# Tuning a minibinder against a PadR family regulator

The target was a PadR family transcriptional regulator from Armatimonadota, possibly just one domain of it.

Target sequence: MIRYLRACCIVRERDNEMAFRSDLDAVLLGALADGPLHGYAIVKSLQKNSNGLLRLGEGQLYPALHKLEQVGFVTATWDQQEGKPSRRIYRLTQAGRDELERQRTTWLKFVKSINSVLKTQ

Starting binder: SSDEDEIDEMIDNVFNLFEYVIYSIARSNPERAREYIEYLKELVESLLESEEVDEDDKELLERILRALEEYEEALDQ

Predicted complex (target, then binder):
């Protein structure tokens, strides 16, 4: 099973697909690489930066962010909003940045291998 | 436009409230979760009727609505 290819298949028809949490974890860490974001901003950033190819599974965003927080890769602070409930702003920890670099390195090795098999040089 | 900014703020509020639903369920507070679900379903349904919400956001909102319905059903048990 090729986990990175499954990440591209986390798309519009969630009911008939298995969730692939490790791919989502890497994608969320990548979304936070350039600074802190709240939930909707993360989703829009992923859509924009992937030209619409990477879409979060419905209802998977916050459980995945909460898991990343529990394992120490992200942290969140409450941001006060006038007339609205507070919202959480997510950011990478140092451990999260280290994990993102590990994910990038692993991905580059994988892509290089796939390119060799597919003869896309 | 100011209309597009208002829609984005409403959708941002949907995401924020959806996180409160998740927190309420995780902390075993079904009364709070049900209150958020009821309000959020109406807000999402109103946004889905809008011509100003683009197709990507409509897909997100539809998935949120389905998740809310599943949570509501689970809480009624």
């Amino acid at each position: 099973m090729i986990r990175y290819l499954r990440a591209c298949c986390i798309v519009r028809e969630r009911d008939n697909e298995m969730a692939f949490r490790s791919d989502l974890d890497a994608v969320l860490l990548g979304a936070l690489a350039d600074g802190p974001l709240h939930g909707y901003a993360i989703v829009k950033s992923l859509q924009k930066n992937s030209n619409g190819l990477l879409r979060l599974g419905e209802g998977q965003l916050y459980p995945a962010l909460h898991k990343l927080e529990q394992v120490g890769f992200v942290t969140a602070t409450w941001d006060q909003q006038e007339g609205k409930p507070s919202r959480r702003i997510y950011r990478l920890t140092q451990a999260g940045r280290d994990e993102l670099e590990r994910q990038r390195t692993t991905w580059l090795k994988f892509v290089k291998s796939i390119n060799s098999v597919l003869k896309t040089q | 436009s100011s209309d597009e900014d208002e829609i984005d703020e409403m959708i941002d509020n949907v995401f924020n409230l959806f996180e409160y639903v998740i927190y309420s369920i995780a902390r075993s507070n079904p009364e709070r979760a049900r209150e958020y679900i009821e309000y959020l379903k109406e807000l999402v349904e109103s946004l889905l009727e809008s011509e100003e919400v683009d197709e990507d956001d409509k897909e997100l909102l539809e998935r949120i609505l389905r998740a809310l319905e599943e949570y509501e059903e689970a809480l009624d048990q």

All structures and outcomes here are computed predictions, with no affinity measurements behind them.

## Round 1: D56Y

D56Y, in binder helix 3, was expected to make little difference. The aspartate had only grazed target Q47, while the tyrosine lay against both Q47 and R55. That extra surface brought no clear benefit, so the starting design remained the parent, the best so far.

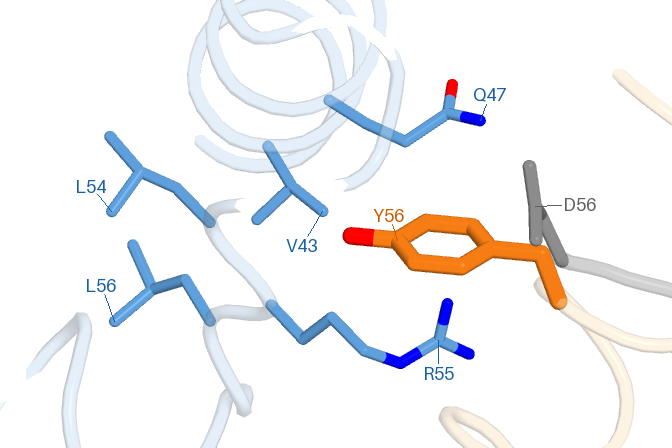
D56Y near target Q47 and R55, with the old side chain gray, the new one orange and target residues blue. Only one of the repeated predictions is pictured each time, with dashes for its possible hydrogen bonds; a bond that most other predictions lack is treated as absent in the text.

## Round 2: E19Y, R66Y

This pair was expected to hurt badly. In helix 1, binder E19 had rested against target Y62, hydrogen-bonded to H66 and Y90, and formed a salt bridge with R88. Binder R66, in helix 3, had no stable contact. The variant could not be placed reliably, plausibly because tyrosine lacks the charge that suited R88.

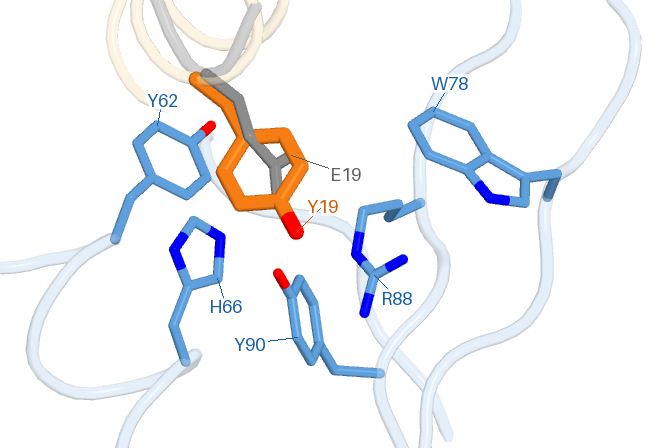
E19Y, overlaid on the parent's pose, beside target Y62, H66, R88 and Y90.

## Round 3: E19D, Y23F

Together, these helix 1 swaps were expected to hurt, and the binding mode became uncertain. Aspartate keeps the charge but is one carbon shorter, perhaps too short to reach target R88 and Y90. Binder Y23, which had brushed target H66, also lost its hydroxyl, so the blame could not be assigned.

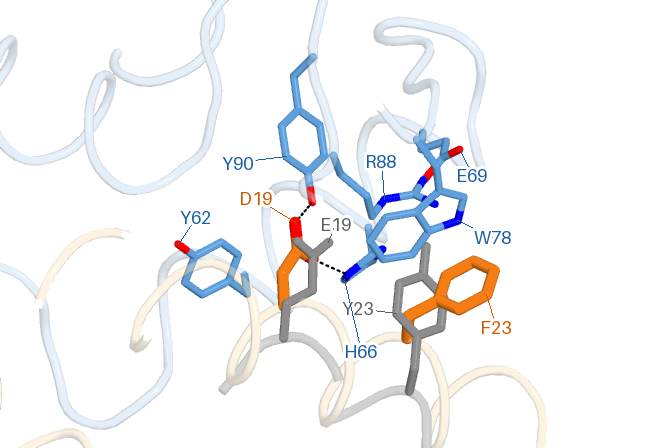
E19D and Y23F near target Y62, H66, R88 and Y90.

## Round 4: F15E, E19K

A large penalty was predicted, with no dependable pose. In helix 1, binder F15 had nestled against target Y40, V43 and Y62. The swaps put a charge into that greasy patch and a positive lysine where target R88 had met an acid, and either could have been costly.

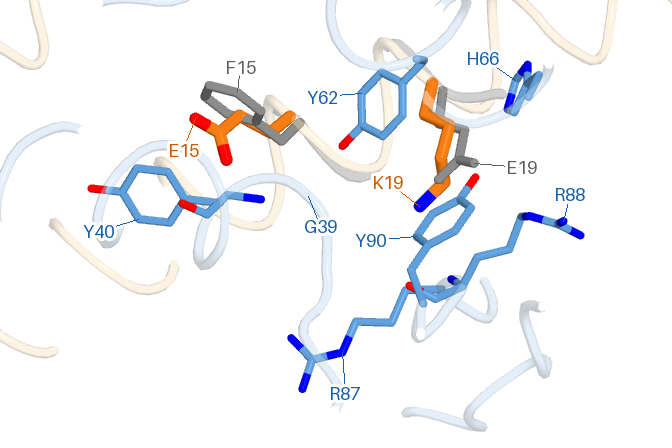
F15E and E19K, overlaid on the parent's pose, near target Y40, Y62 and R88.

## Round 5: F15N

On its own, F15N was expected to hurt severely and left no trustworthy complex. Asparagine is small and polar, and probably could not replace the ring's packing against target Y40, V43 and Y62. Binder F15 also hydrogen-bonded to Y62 through backbone, but this swap pointed to the side chain itself.

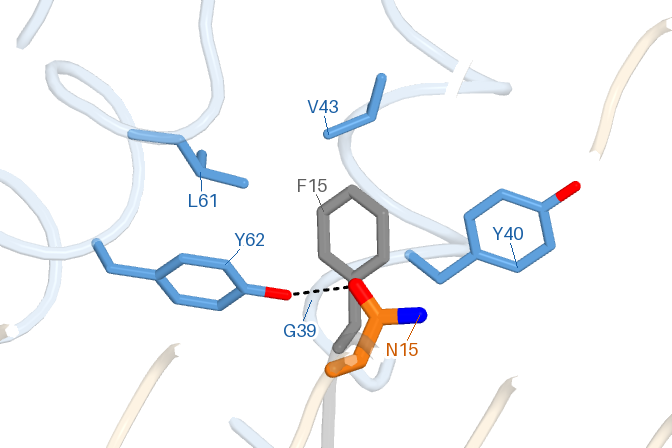
F15N among target Y40, V43 and Y62.

## Round 6: F15W, N16L

These swaps were also expected to hurt greatly, and the model found no convincing placement. Tryptophan is aromatic but may have fitted the F15 site poorly. Next door, leucine removed the amide of binder N16, which had lain against target R87 and hydrogen-bonded to the P85 backbone.

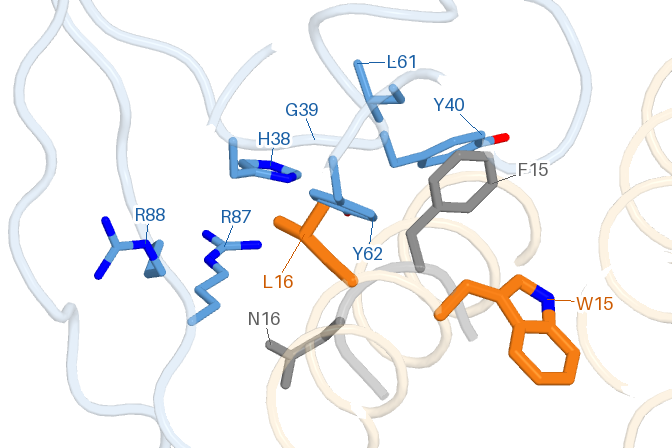
F15W and N16L, overlaid on the parent's pose, near target Y40, Y62 and R87.

## Round 7: N13D

N13D was expected to help a great deal, and it became the parent. This helix 1 asparagine had made no lasting contact, whereas the aspartate formed a salt bridge with target K84 and leaned on P85. An acid likely suited that basic loop.

The pose also shifted. Binder L17 reached target P85 and binder Y23 reached Y62, while F15 left target V43, F18 left G59, and E19 lost its bond to H66.

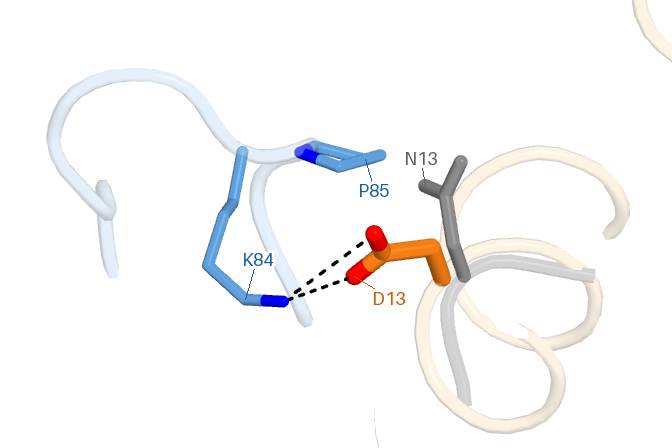
N13D beside target K84 and P85.

## Round 8: I22Q, D54S

The pair was expected to hurt and was dropped. In helix 1, Q22 touched target Y62 where isoleucine had made no steady contact, but binder F15 and F18 both lost their hold on that ring. In a binder loop, S54 gave up the aspartate's faint contact with target K44. New bonds from binder D8 to target Y40 and K44 apparently did not compensate.

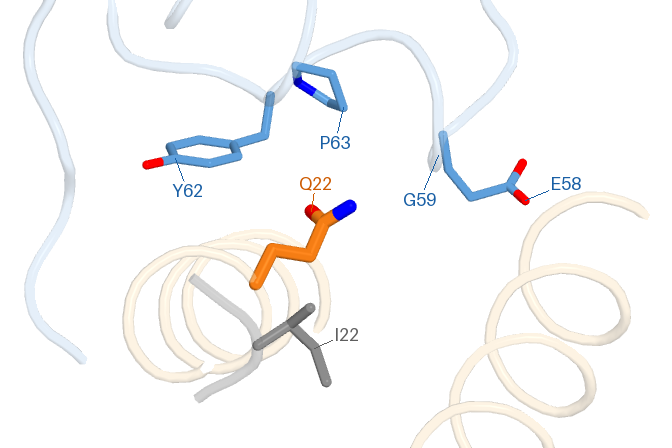
I22Q near target E58, Y62 and P63.

## Round 9: E9M, F15L

The prediction was a steep loss, with no reliable pose. Binder E9, in helix 1, had only skimmed target K84, while F15 sat against Y40 and Y62. Leucine is hydrophobic but lacks a flat ring, so it was the likelier culprit, although methionine also removed an acid near the basic loop.

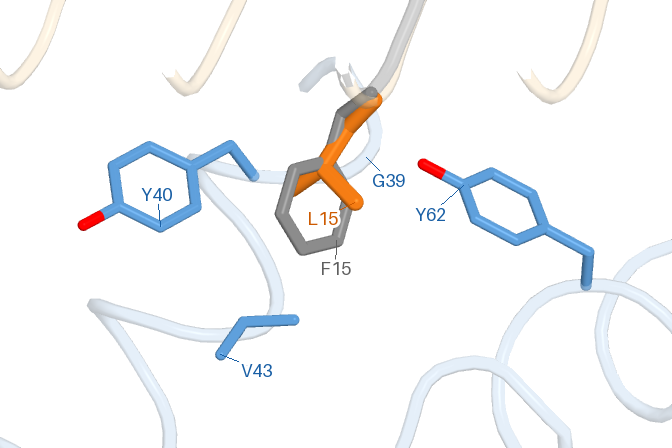
F15L among target Y40, V43 and Y62.

## Round 10: N16D, Y20F

These helix 1 swaps were expected to hurt. Binder D16 kept the asparagine's packing on target R87 and added a salt bridge to it, plus a hydrogen bond to Q81. However, F20 lost the tyrosine's contact with target W78, and binder D12 lost its bond to H38. Gaining salt bridges was not enough.

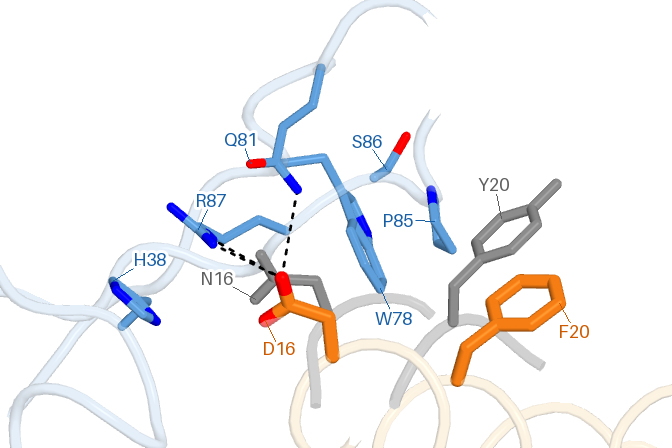
N16D and Y20F near target W78, Q81 and R87.

## Round 11: E19P, Y20W

This combination was expected to hurt heavily and gave no credible complex. Proline removed the carboxylate that had bonded to target Y90 and probably disturbed binder helix 1. Tryptophan added bulk where Y20 had met target W78, but its own effect could not be separated.

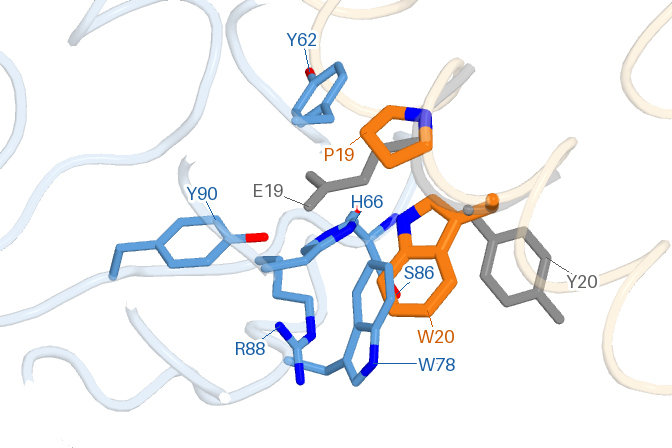
E19P and Y20W, overlaid on the parent's pose, near target W78, R88 and Y90.

## Round 12: E19V, L60F

Another large setback was predicted, with the pose unresolved. Valine is short and nonpolar, unable to mimic the glutamate's reach to target R88 and Y90. In binder helix 3, phenylalanine may also have crowded the spot where L60 had touched target V43.

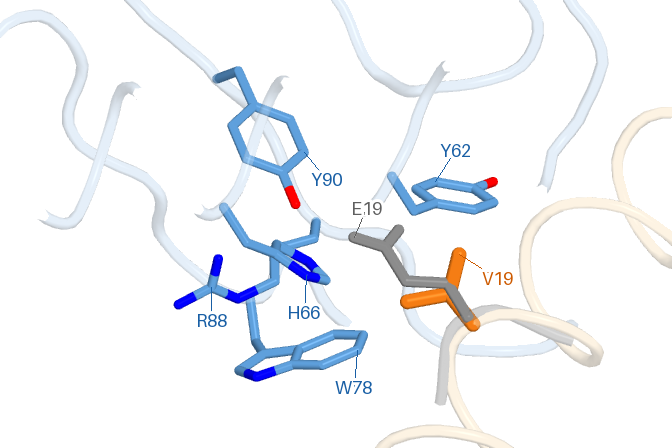
E19V, overlaid on the parent's pose, near target Y62, R88 and Y90.

## Round 13: D8E, D12A

These helix 1 swaps were expected to help, and both were carried forward. Binder position 8 just grazed target Y40 before and after. A12 gave up the aspartate's hydrogen bond to target H38 but still packed against Y40. Meanwhile, binder E9 and D13 gained salt bridges to target R87, perhaps because a smaller, neutral neighbor let them approach.

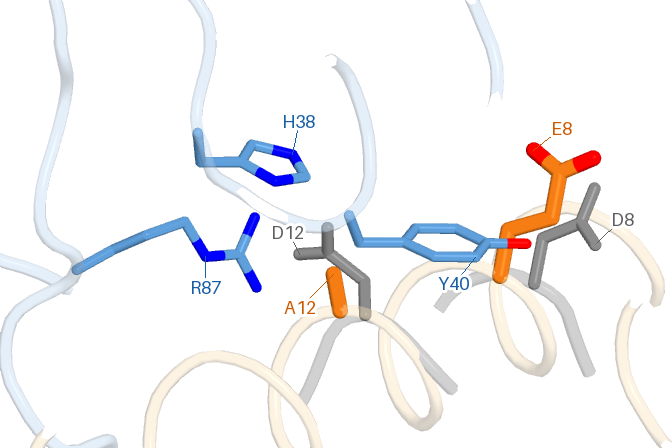
D8E and D12A near target H38, Y40 and R87.

## Round 14: E59N, L60P

Changing these helix 3 neighbors was expected to hurt. Binder N59 lost the glutamate's salt bridge to target R55, and P60 touched target E58 instead of V43. Proline may have distorted the helix, and the losses extended to the R87 salt bridges and F15's packing against target Y62.

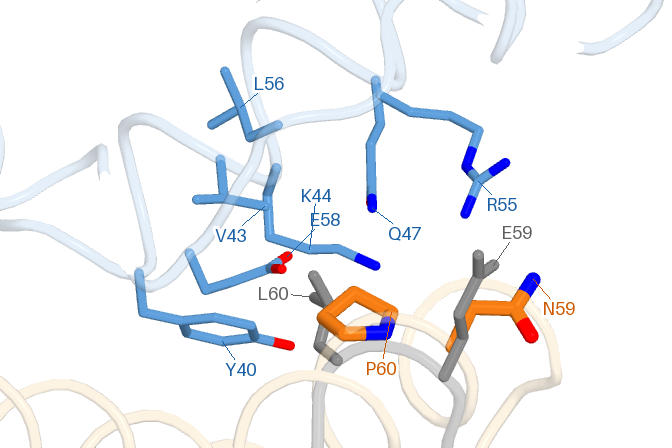
E59N and L60P near target V43, R55 and E58.

## Round 15: I11T, N16S

The two helix 1 swaps were expected to hurt sharply, leaving the placement in doubt. Threonine offered less hydrophobic surface where binder I11 had covered target Y40. Serine shortened binder N16, which had rested on target R87 and hydrogen-bonded to the backbone of S86 and R88.

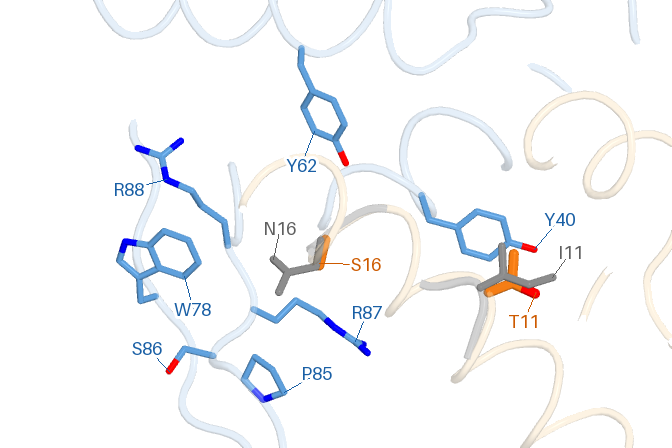
I11T and N16S, overlaid on the parent's pose, near target Y40, S86, R87 and R88.

## Round 16: N16S, R63S

With R63S as its partner, N16S was expected to help, and the pair joined the parent. Binder S16 lost the backbone hydrogen bonds but stayed against target R87. In helix 3, R63 had only skirted the target around R55 and E58, whereas the compact serine hydrogen-bonded to E58. Neither swap could take sole credit, but the result suggested that I11T had been the main problem in round 15.

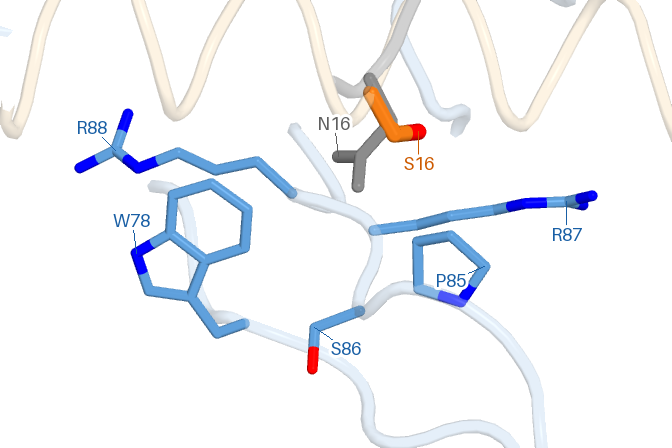
N16S near target P85, S86, R87 and R88.

## Round 17: V44A, D56F

This pair was expected to help and was kept. Binder position 44, in helix 2, had no steady target contact either way. D56 had barely reached target K44 and Q47, but F56 packed against both and R55, probably using their long aliphatic stems. Binder D54 gained a salt bridge to target K44, and F15 regained V43.

The similar D56Y had been neutral on an earlier parent, so the hydroxyl, the background or V44A may have made the difference.

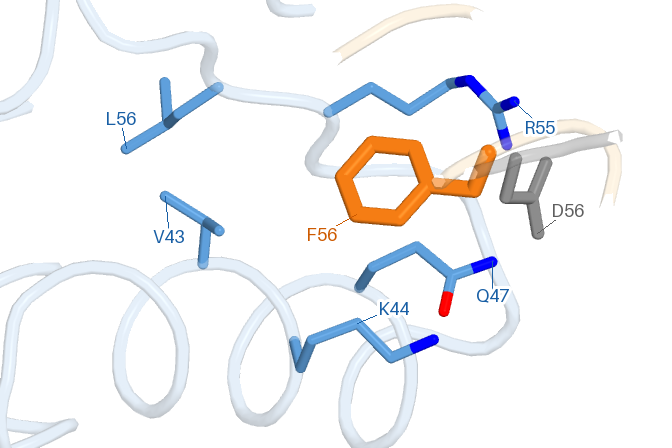
D56F against target K44, Q47 and R55.

## Round 18: A12I, I64A

These swaps were expected to hurt, so the parent stood. Binder I12 added target H38 and R87 to the alanine's Y40 contact, but binder D13 lost its salt bridge to R87, possibly through crowding. In helix 3, A64 kept little of the isoleucine's packing against target E58, and binder S63 lost its bond there.

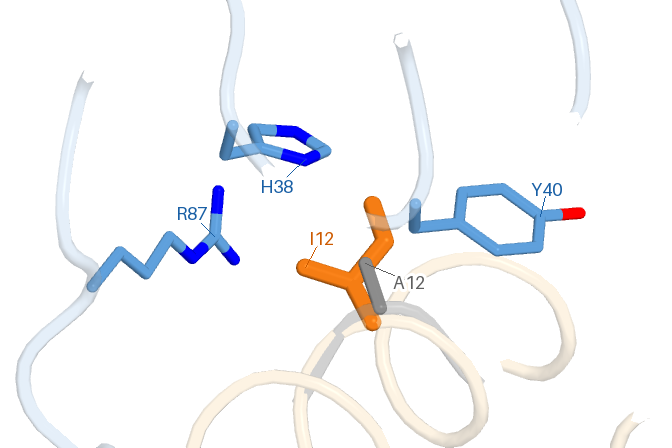
A12I near target H38, Y40 and R87.

## What this target wants from a binder

The best design came from round 17 and carried D8E, D12A, N13D, N16S, V44A, D56F and R63S. It was predicted to be far better than the start, with a confidently modelled interface.

Final binder: SSDEDEIEEMIADVFSLFEYVIYSIARSNPERAREYIEYLKELAESLLESEEVDEFDKELLESILRALEEYEEALDQ

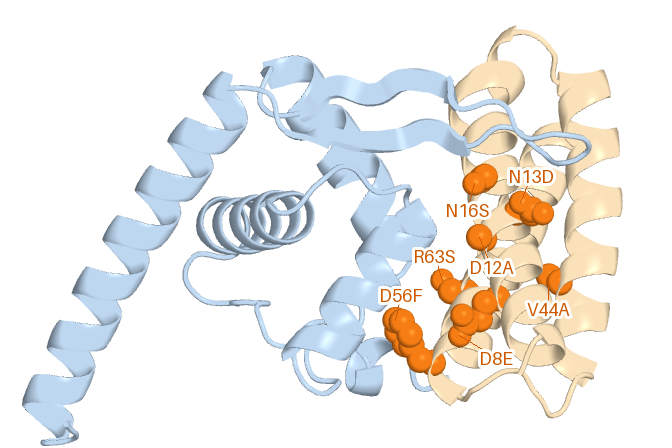
The final complex, with the target pale blue, the binder pale orange and changed side chains as orange spheres.

The predictions favored a hydrophobic center, with binder F15 against target Y40, V43 and Y62, supported by I11, F18 and L60. Beside it, they favored a full-length glutamate at binder position 19, reaching target R88 and Y90, and Y20 against W78. Every variant that replaced F15 or E19 fared worse, although only F15N was tested alone.

Around that center, the models preferred acids facing the target's basic residues: binder E9 and D13 for K84 and R87, D54 and D57 for K44, and E59 for R55. N13D was the clearest single gain. Small side chains at binder positions 12, 16 and 63 and phenylalanine at 56 also appeared favorable, though each arrived in a pair.

The predictions argued against polar swaps in the hydrophobic center, prolines in the contacting helices, and adding contacts at the expense of existing ones with target Y62, W78 or R87.